Target, a HEAT repeat domain-containing protein from Burkholderiales: MTRMDEPKDVAELCAELDDSPTDETRLPLLIELLNLDGHERHEDIVFDLGLLGNPAAIPAIARAVTACFPYMDRWGNRHEFQRKCAYALARIGTPESRAVLEYLARHEDIYLRKCGEEGLSHWPLPFIKR

Starting binder, a nanobody: EVQLVESGGGLVQPGGSLRLSCVGSGRLSSKDVMGWYRQAPGQEPEFLARILGGDRTEYADSVKGRFTISRDLAKSTVYLQMDYLKPEDTAVYYCNAILRDSFGEAWGQGTQVTVSS

This is the structural model for those sequences.
């Protein structure tokens, strides 16, 4: 028996994201990709999640900020990604996103602490609730 | 650091049009996000429009169909064309930028728009 409905791989998800014209279709793809290995778009993805401002992204951002994506060690962009996560949380601007920033600001890792402190110092970023 | 300067505000009669401009001090890219907000006295700021990567645009329902955002990257400028203006559009209008390669947001000083007979 041949399976016809196999899960999409990362390359297929990236292509689907590129073909998605609306925030409605983009949001679930951005959330799914943010915590997947096999692509190098994490900074762009978390930036877009911050622009969208939807609280549904908060759990994915909270996981990603502490995750290891091996290419970030090779490129040296881990700290920049962590900072972008903090700014995305500040743009989302809910009590739940603030709680993640407060957790980061108490973290044992110095870079995560700095990111949490930076996000809180810019809290809240000015925004539009739709 | 980017500085934003709005211009083009003024007094206009109901039903009239204005075009606002916002010039950035640095080079803007197609991946940067530019937007327009307004604030009337005693009210919270209101989002109006933004232009995102790929020149995607978003509008608040209150101005959809009357306002048009556009940009000219060669001039580091974003525009807001405002048509069929109403007295309720009276406010200070602010330009905003979120730069992809920077952190935080930049805001202009604002330009007054007054719609009155």
């Amino acid at each position: 028996m041949t399976r016809m409905d196999e899960p999409k791989d990362v390359a297929e998800l990236c292509a689907e994201l590129d073909d998605s014209p609306t925030d409605e279709t983009r949001l679930p793809l951005l959330i799914e990709l943010l915590n997947l290995d096999g692509h190098e778009r994490h900074e762009d993805i978390v930036f877009d999640l911050g622009l969208l401002g939807n609280p549904a992204a908060i759990p994915a951002i909270a996981r990603a900020v502490t995750a290891c994506f091996p290419y970030m060690d090779r490129w040296g962009n881990r700290h920049e990604f962590q900072r972008k996560c903090a700014y995305a949380l500040a743009r989302i601007g809910t009590p739940e996103s603030r709680a993640v920033l407060e957790y980061l600001a108490r973290h044992e890792d110095i870079y995560l602490r700095k990111c949490g402190e930076e996000g809180l110092s810019h809290w809240p970023l000015p925004f539009i609730k739709r | 650091e980017v500085q934003l300067v709005e211009s083009g505000g003024g007094l206009v009669q109901p039903g009239g049009s204005l075009r606002l401009s916002c010039v950035g001090s640095g080079r803007l890219s197609s991946k940067d996000v530019m937007g327009w907000y307004r604030q009337a006295p005693g009210q919270e700021p209101e989002f109006l429009a933004r232009i995102l990567g790929g020149d995607r645009t978003e509008y608040a329902d209150s101005v959809k169909g009357r306002f048009t955002i556009s940009r000219d990257l060669a001039k580091s400028t974003v525009y807001l064309q405002m048509d069929y203006l109403k007295p309720e559009d009276t406010a200070v209008y602010y330009c905003n930028a979120i730069l992809r390669d920077s952190f935080g947001e930049a805001w202009g000083q604002g330009t007054q728009v007054t719609v009155s007979s």

The site spanned helical target residues, including acidic D23, D44 and D48, hydrophobic F47, L51 and Y87, and basic R26, R83, K84 and R91, plus loop residues around F127. Numbering is sequential along each chain, not by an antibody scheme. Every structure and binding outcome here was computed, and none was measured.

The first variant was R100Y in CDR3, where arginine formed salt bridges with target D44 and D48 and lay against target F47. Predicted verdict: gain. The tyrosine hydrogen-bonded to the side chain and backbone of target D44 and rested against F47 and K84, while binder K31 picked up a salt bridge to D44. A ring with a polar tip probably suited this mixed surface, despite lost polar contacts in CDR2. R100Y entered the working design.

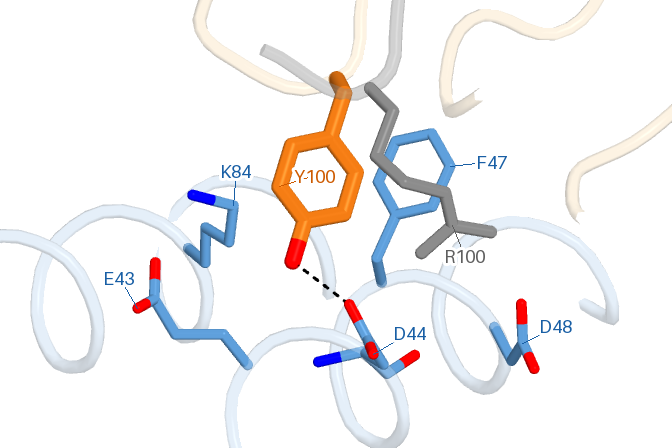
R100Y near target D44, F47, D48 and K84, with the old side chain gray, the new one orange and target residues blue. These views use one predicted model apiece and draw its polar contacts as dashes; some don't hold up in repeat predictions, and the text doesn't count them.

L52F replaced a CDR2 leucine that only grazed target L51. Placed in the working design, it shifted predicted binding unfavorably. The phenylalanine made fuller contact with L51, so the contacts did not explain the loss.

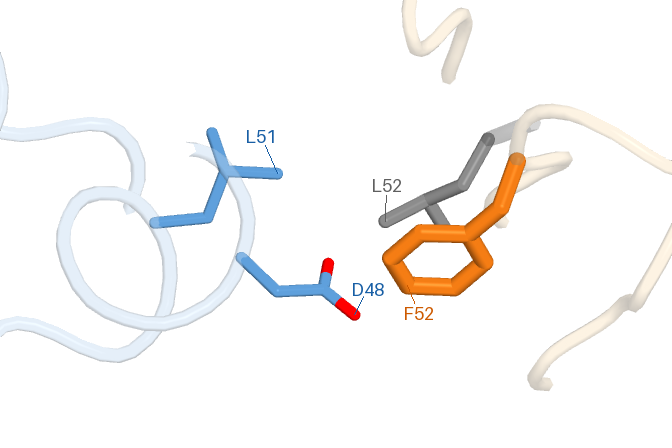
L52F beside target D48 and L51.

Y100A and D101N came together, removing the tyrosine held among target D44, F47 and K84 and an aspartate paired with K84. With both introduced, binding was expected to weaken sharply. No reliable bound arrangement emerged. Losing the ring, the charge or both could have been responsible.

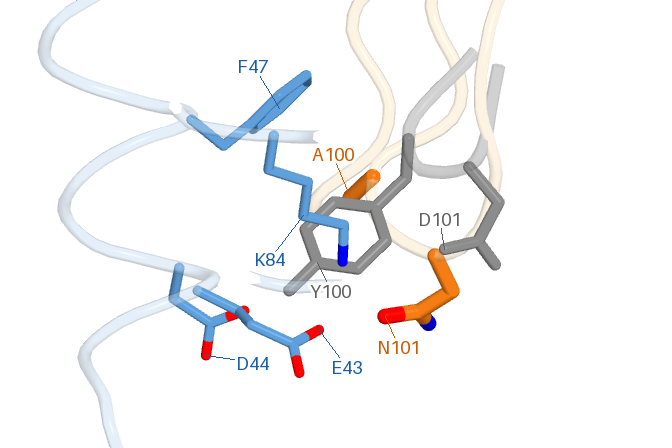
Y100A and D101N with target D44, F47 and K84.

D101P changed only the aspartate that paired with target K84. The predicted verdict was strongly unfavorable, and the binder could not be placed with confidence. Proline removes the charge but also restricts the backbone, so it may have distorted CDR3 right beside Y100.

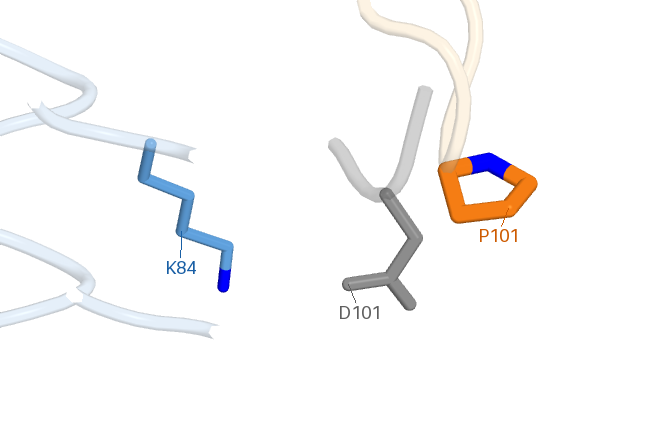
D101P near target K84.

Y100L exchanged the tyrosine that hydrogen-bonded to target D44 and touched F47 and K84. Modelled binding suffered badly, again without a trustworthy complex. Leucine has neither ring nor hydroxyl, which suggested that hydrophobicity alone was not enough here.

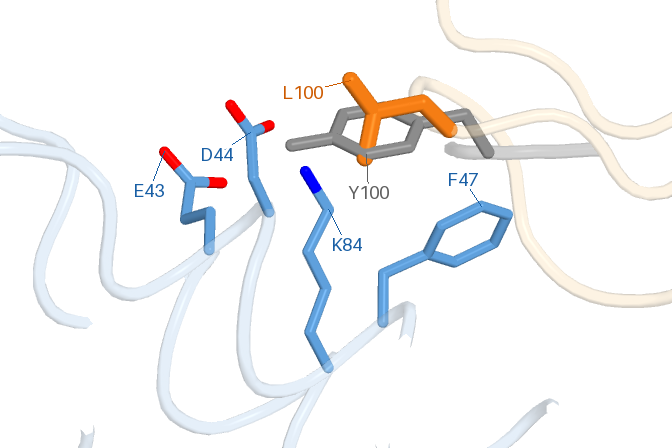
Y100L among target E43, D44, F47 and K84.

Y100N replaced the same tyrosine, alongside F103W at a CDR3 phenylalanine touching target R83, Y87, E118 and H122. Predicted verdict: large loss. The docking was too uncertain to yield contacts. Tryptophan may have been too bulky, but every variant lacking Y100 so far in this series of tyrosine replacements had fared similarly, so it could not be singled out.

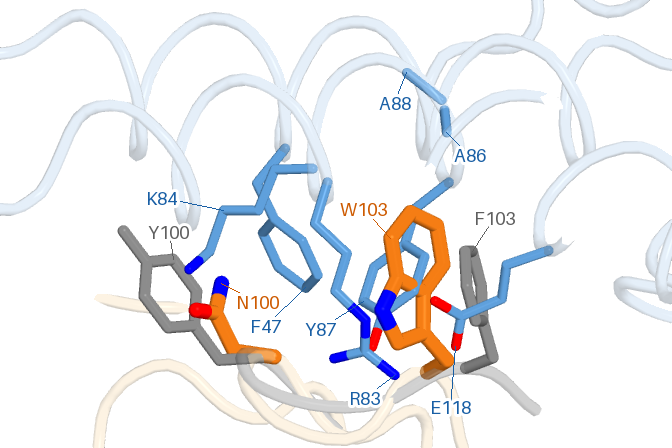
F103W and Y100N laid onto the earlier design's pose, near target F47, R83, K84 and Y87.

R50P and R56I replaced CDR2 arginines, the first skimming target L51 and the second near the like charge of target R26. Together they shifted computed binding steeply downward. Neither new residue kept a steady target contact, the binder moved, and its framework W107 left target I128. Proline may have disturbed the strand leading into CDR2, though the replacements were not separated.

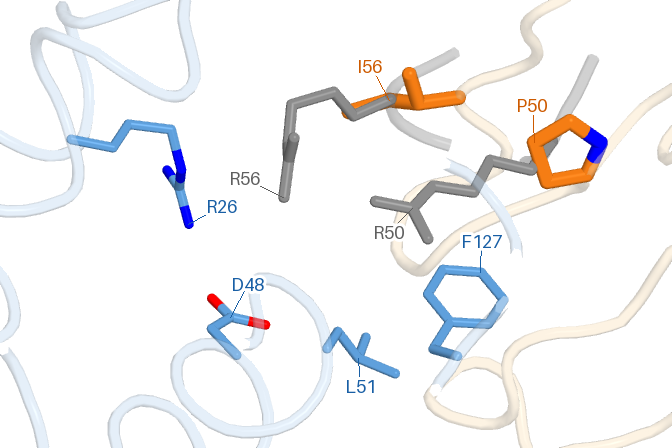
R56I and R50P with target R26, D48, L51 and F127.

L99A shortened a CDR3 leucine in marginal contact with target F47. With alanine there, binding was predicted to weaken. The contact stayed marginal, and binder E105 even gained a salt bridge to target R91. The interface offered no explanation, although the leucine may have supported the loop's shape.

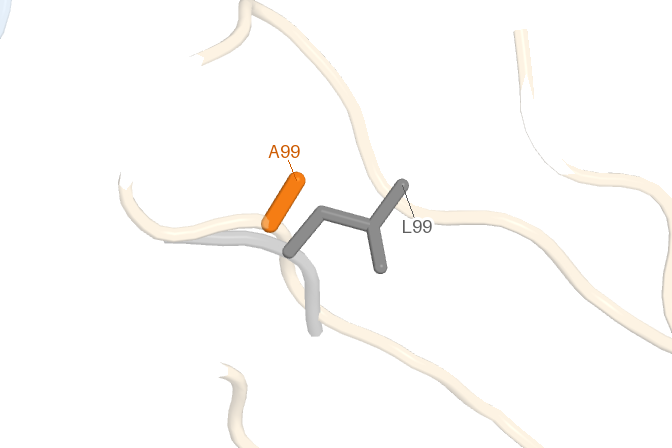
L99A, with no target residue close enough to be drawn.

F103L replaced the phenylalanine lying against target R83, Y87, E118 and H122. The predicted verdict was favorable. Leucine kept R83 and Y87, traded the others for target F47 and K84, and made a backbone hydrogen bond to R91. Binder S102 gained a backbone hydrogen bond to R83, while D101 lost its salt bridge to K84. The smaller side chain probably fitted better between the target's aromatic rings and the aliphatic stems of its basic residues. F103L was carried forward.

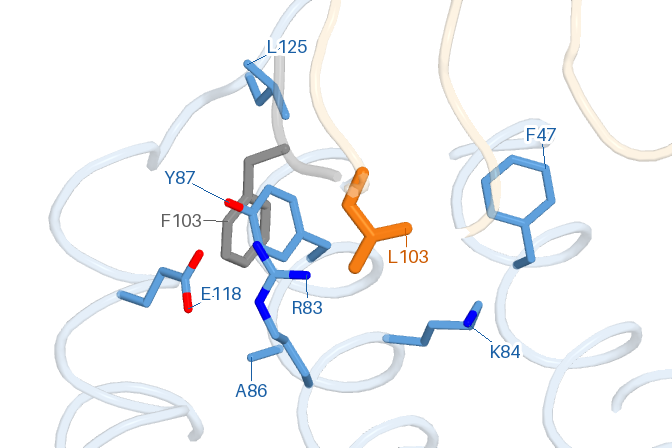
F103L among target F47, R83, K84, Y87 and E118.

N96G and E105K altered both ends of CDR3, where the asparagine had no steady target contact and the glutamate brushed target L125 and P126. Modelled binding suffered. The lysine hydrogen-bonded to the P126 backbone, but binder Y100 lost a backbone hydrogen bond to target K84. Glycine may have loosened the loop, or lysine may have been unwelcome near target R91.

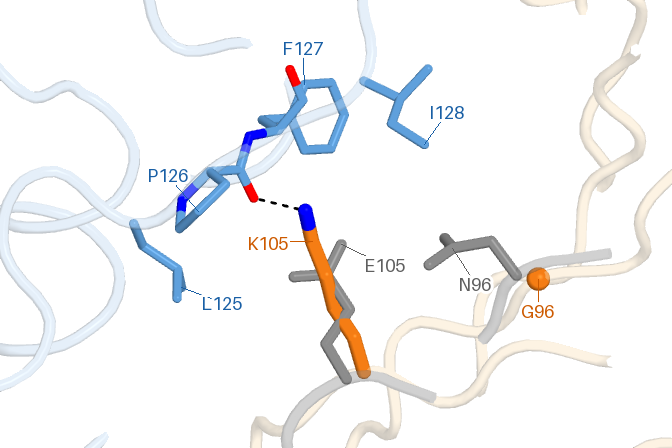
E105K and N96G near target L125, P126, F127 and I128.

G53R put a long side chain on a CDR2 glycine that had no consistent target contact. Predicted verdict: neutral. The arginine lay against target D44 and paired with D48, but approached the positive R26, and binder R56 lost its own bridge to D48. One arginine seemed simply to have displaced another. The working design stayed as it was.

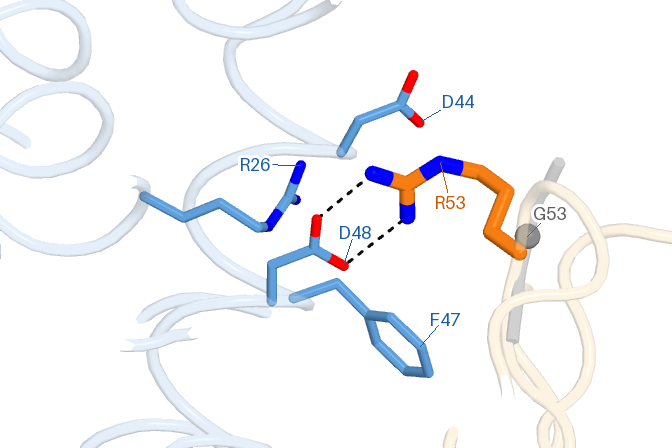
G53R with target R26, D44, F47 and D48.

L103M replaced the leucine seated among target F47, R83, K84 and Y87. It left predicted binding about where it was. Methionine retained F47, K84 and Y87 but not R83 or the backbone bond to R91. A flexible hydrophobic chain of similar size apparently served as well, and leucine was kept.

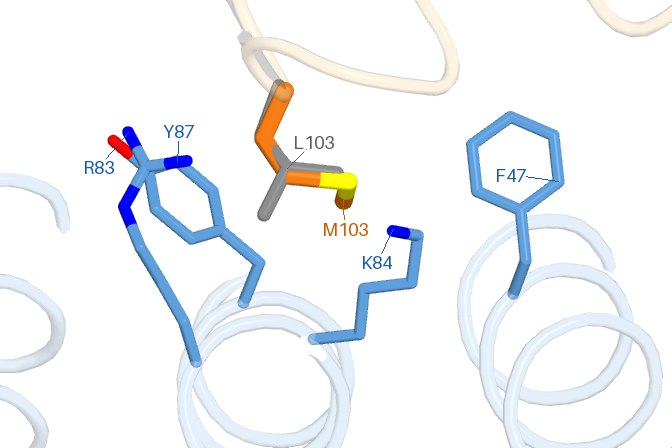
L103M among target F47, R83, K84 and Y87.

R56H and S102E were combined. The arginine then lay along target R26 and paired with D48, and the serine's backbone bonded to target R83. With these introduced, binding was expected to weaken. Histidine made no lasting contact, whereas glutamate preserved the backbone bond. Losing the arginine's reach and charge was a plausible cause, but it was not isolated.

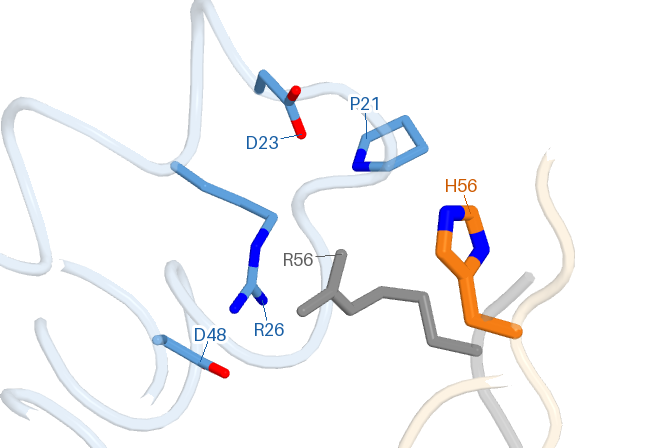
R56H near target D23, R26 and D48.

G53R returned with R50A, changing the contact-free glycine and an arginine then hydrogen-bonded to the backbone of target L51. The computed verdict was favorable. R53 now bridged both target D44 and D48 and lay against F47. A50 only grazed target F127, but binder V33 and L52 settled against that ring, and the binder's framework F47 met target I128. Since G53R alone had been neutral, R50A appeared to matter, perhaps by making room for the target's loop, though it was never tried by itself. Both replacements joined the working design.

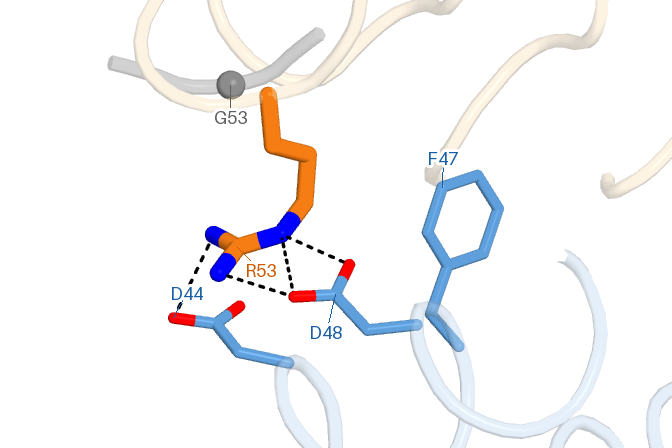
G53R beside target D44, F47 and D48.

R56N and S102R replaced the arginine, now paired with target D23 and lying along R26, and the serine whose backbone bonded to target R83. Predicted binding suffered. Asparagine held no steady contact, the backbone bond survived, and binder L52 and R53 slipped from target F127 and F47, respectively. The lost salt bridge or the added positive charge near R83 could each have contributed.

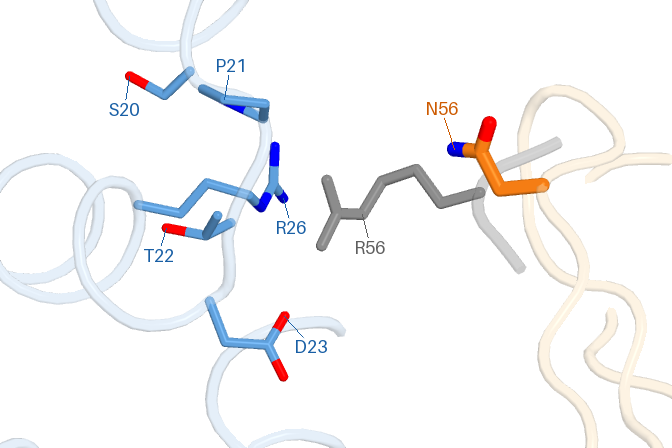
R56N near target P21, D23 and R26.

L103V shortened the leucine that touched target F47, R83, K84 and Y87. Predicted verdict: loss. Valine kept the other contacts but no longer reached F47, and binder R56 eased away from target R26. Given that methionine had been tolerated, valine was probably too short.

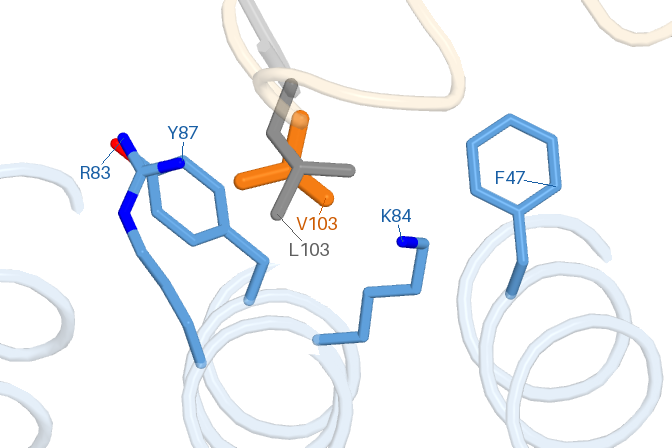
L103V among target F47, R83, K84 and Y87.

R53K and D101G replaced the arginine spanning target D44, D48 and F47 and an aspartate that now just brushed target R83. In the working design, they shifted modelled binding unfavorably. Lysine kept only the bridge to D44, and glycine lightly touched R83 and K84. Arginine's broad, flat guanidinium group probably served the neighboring acids better, though glycine could also have made CDR3 too flexible.

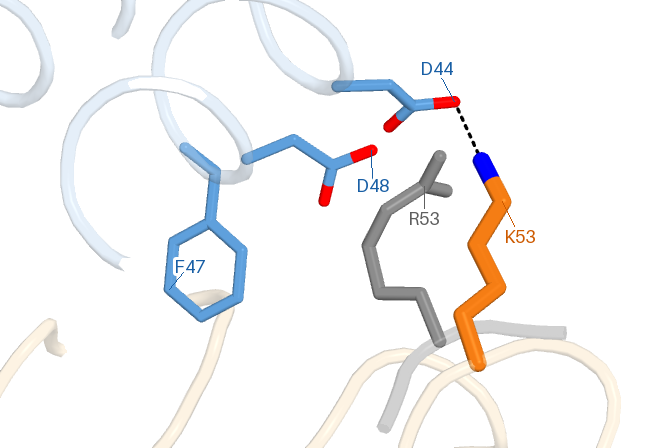
R53K beside target D44, F47 and D48.

The best design overall carried R50A, G53R, R100Y and F103L. It was predicted to bind far better than the start, with a confidently modelled interface.

Final sequence: EVQLVESGGGLVQPGGSLRLSCVGSGRLSSKDVMGWYRQAPGQEPEFLAAILRGDRTEYADSVKGRFTISRDLAKSTVYLQMDYLKPEDTAVYYCNAILYDSLGEAWGQGTQVTVSS

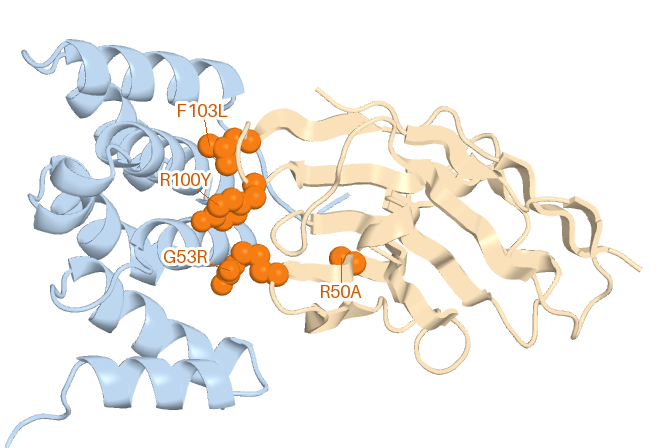
The final complex, with the target pale blue, the binder pale orange and side chains that differ from the start as orange spheres.

For this target, the predictions favored an interface built around target F47 and the charged residues flanking it. In CDR3, that meant tyrosine at binder position 100, offering a ring to target F47 and K84 and hydrogen bonding to D44, and a medium-sized hydrophobic residue at 103, leucine or methionine, reaching both F47 and Y87. In CDR2, they favored arginine at 53 for target D44 and D48 when paired with a small residue at 50, and retention of R56 near target D23. Binder V33, L52 and I98 supplied hydrophobic contact with target F127, while K31 and E105 paired with target D44 and R91, respectively.

The predictions argued against replacing Y100, putting proline at 101, shortening L99, using valine at 103 or enlarging L52 to phenylalanine. On weaker evidence from paired replacements, they also disfavored proline at 50, glycines at 96 or 101, lysine at 53 or 105, and shorter, uncharged residues at 56.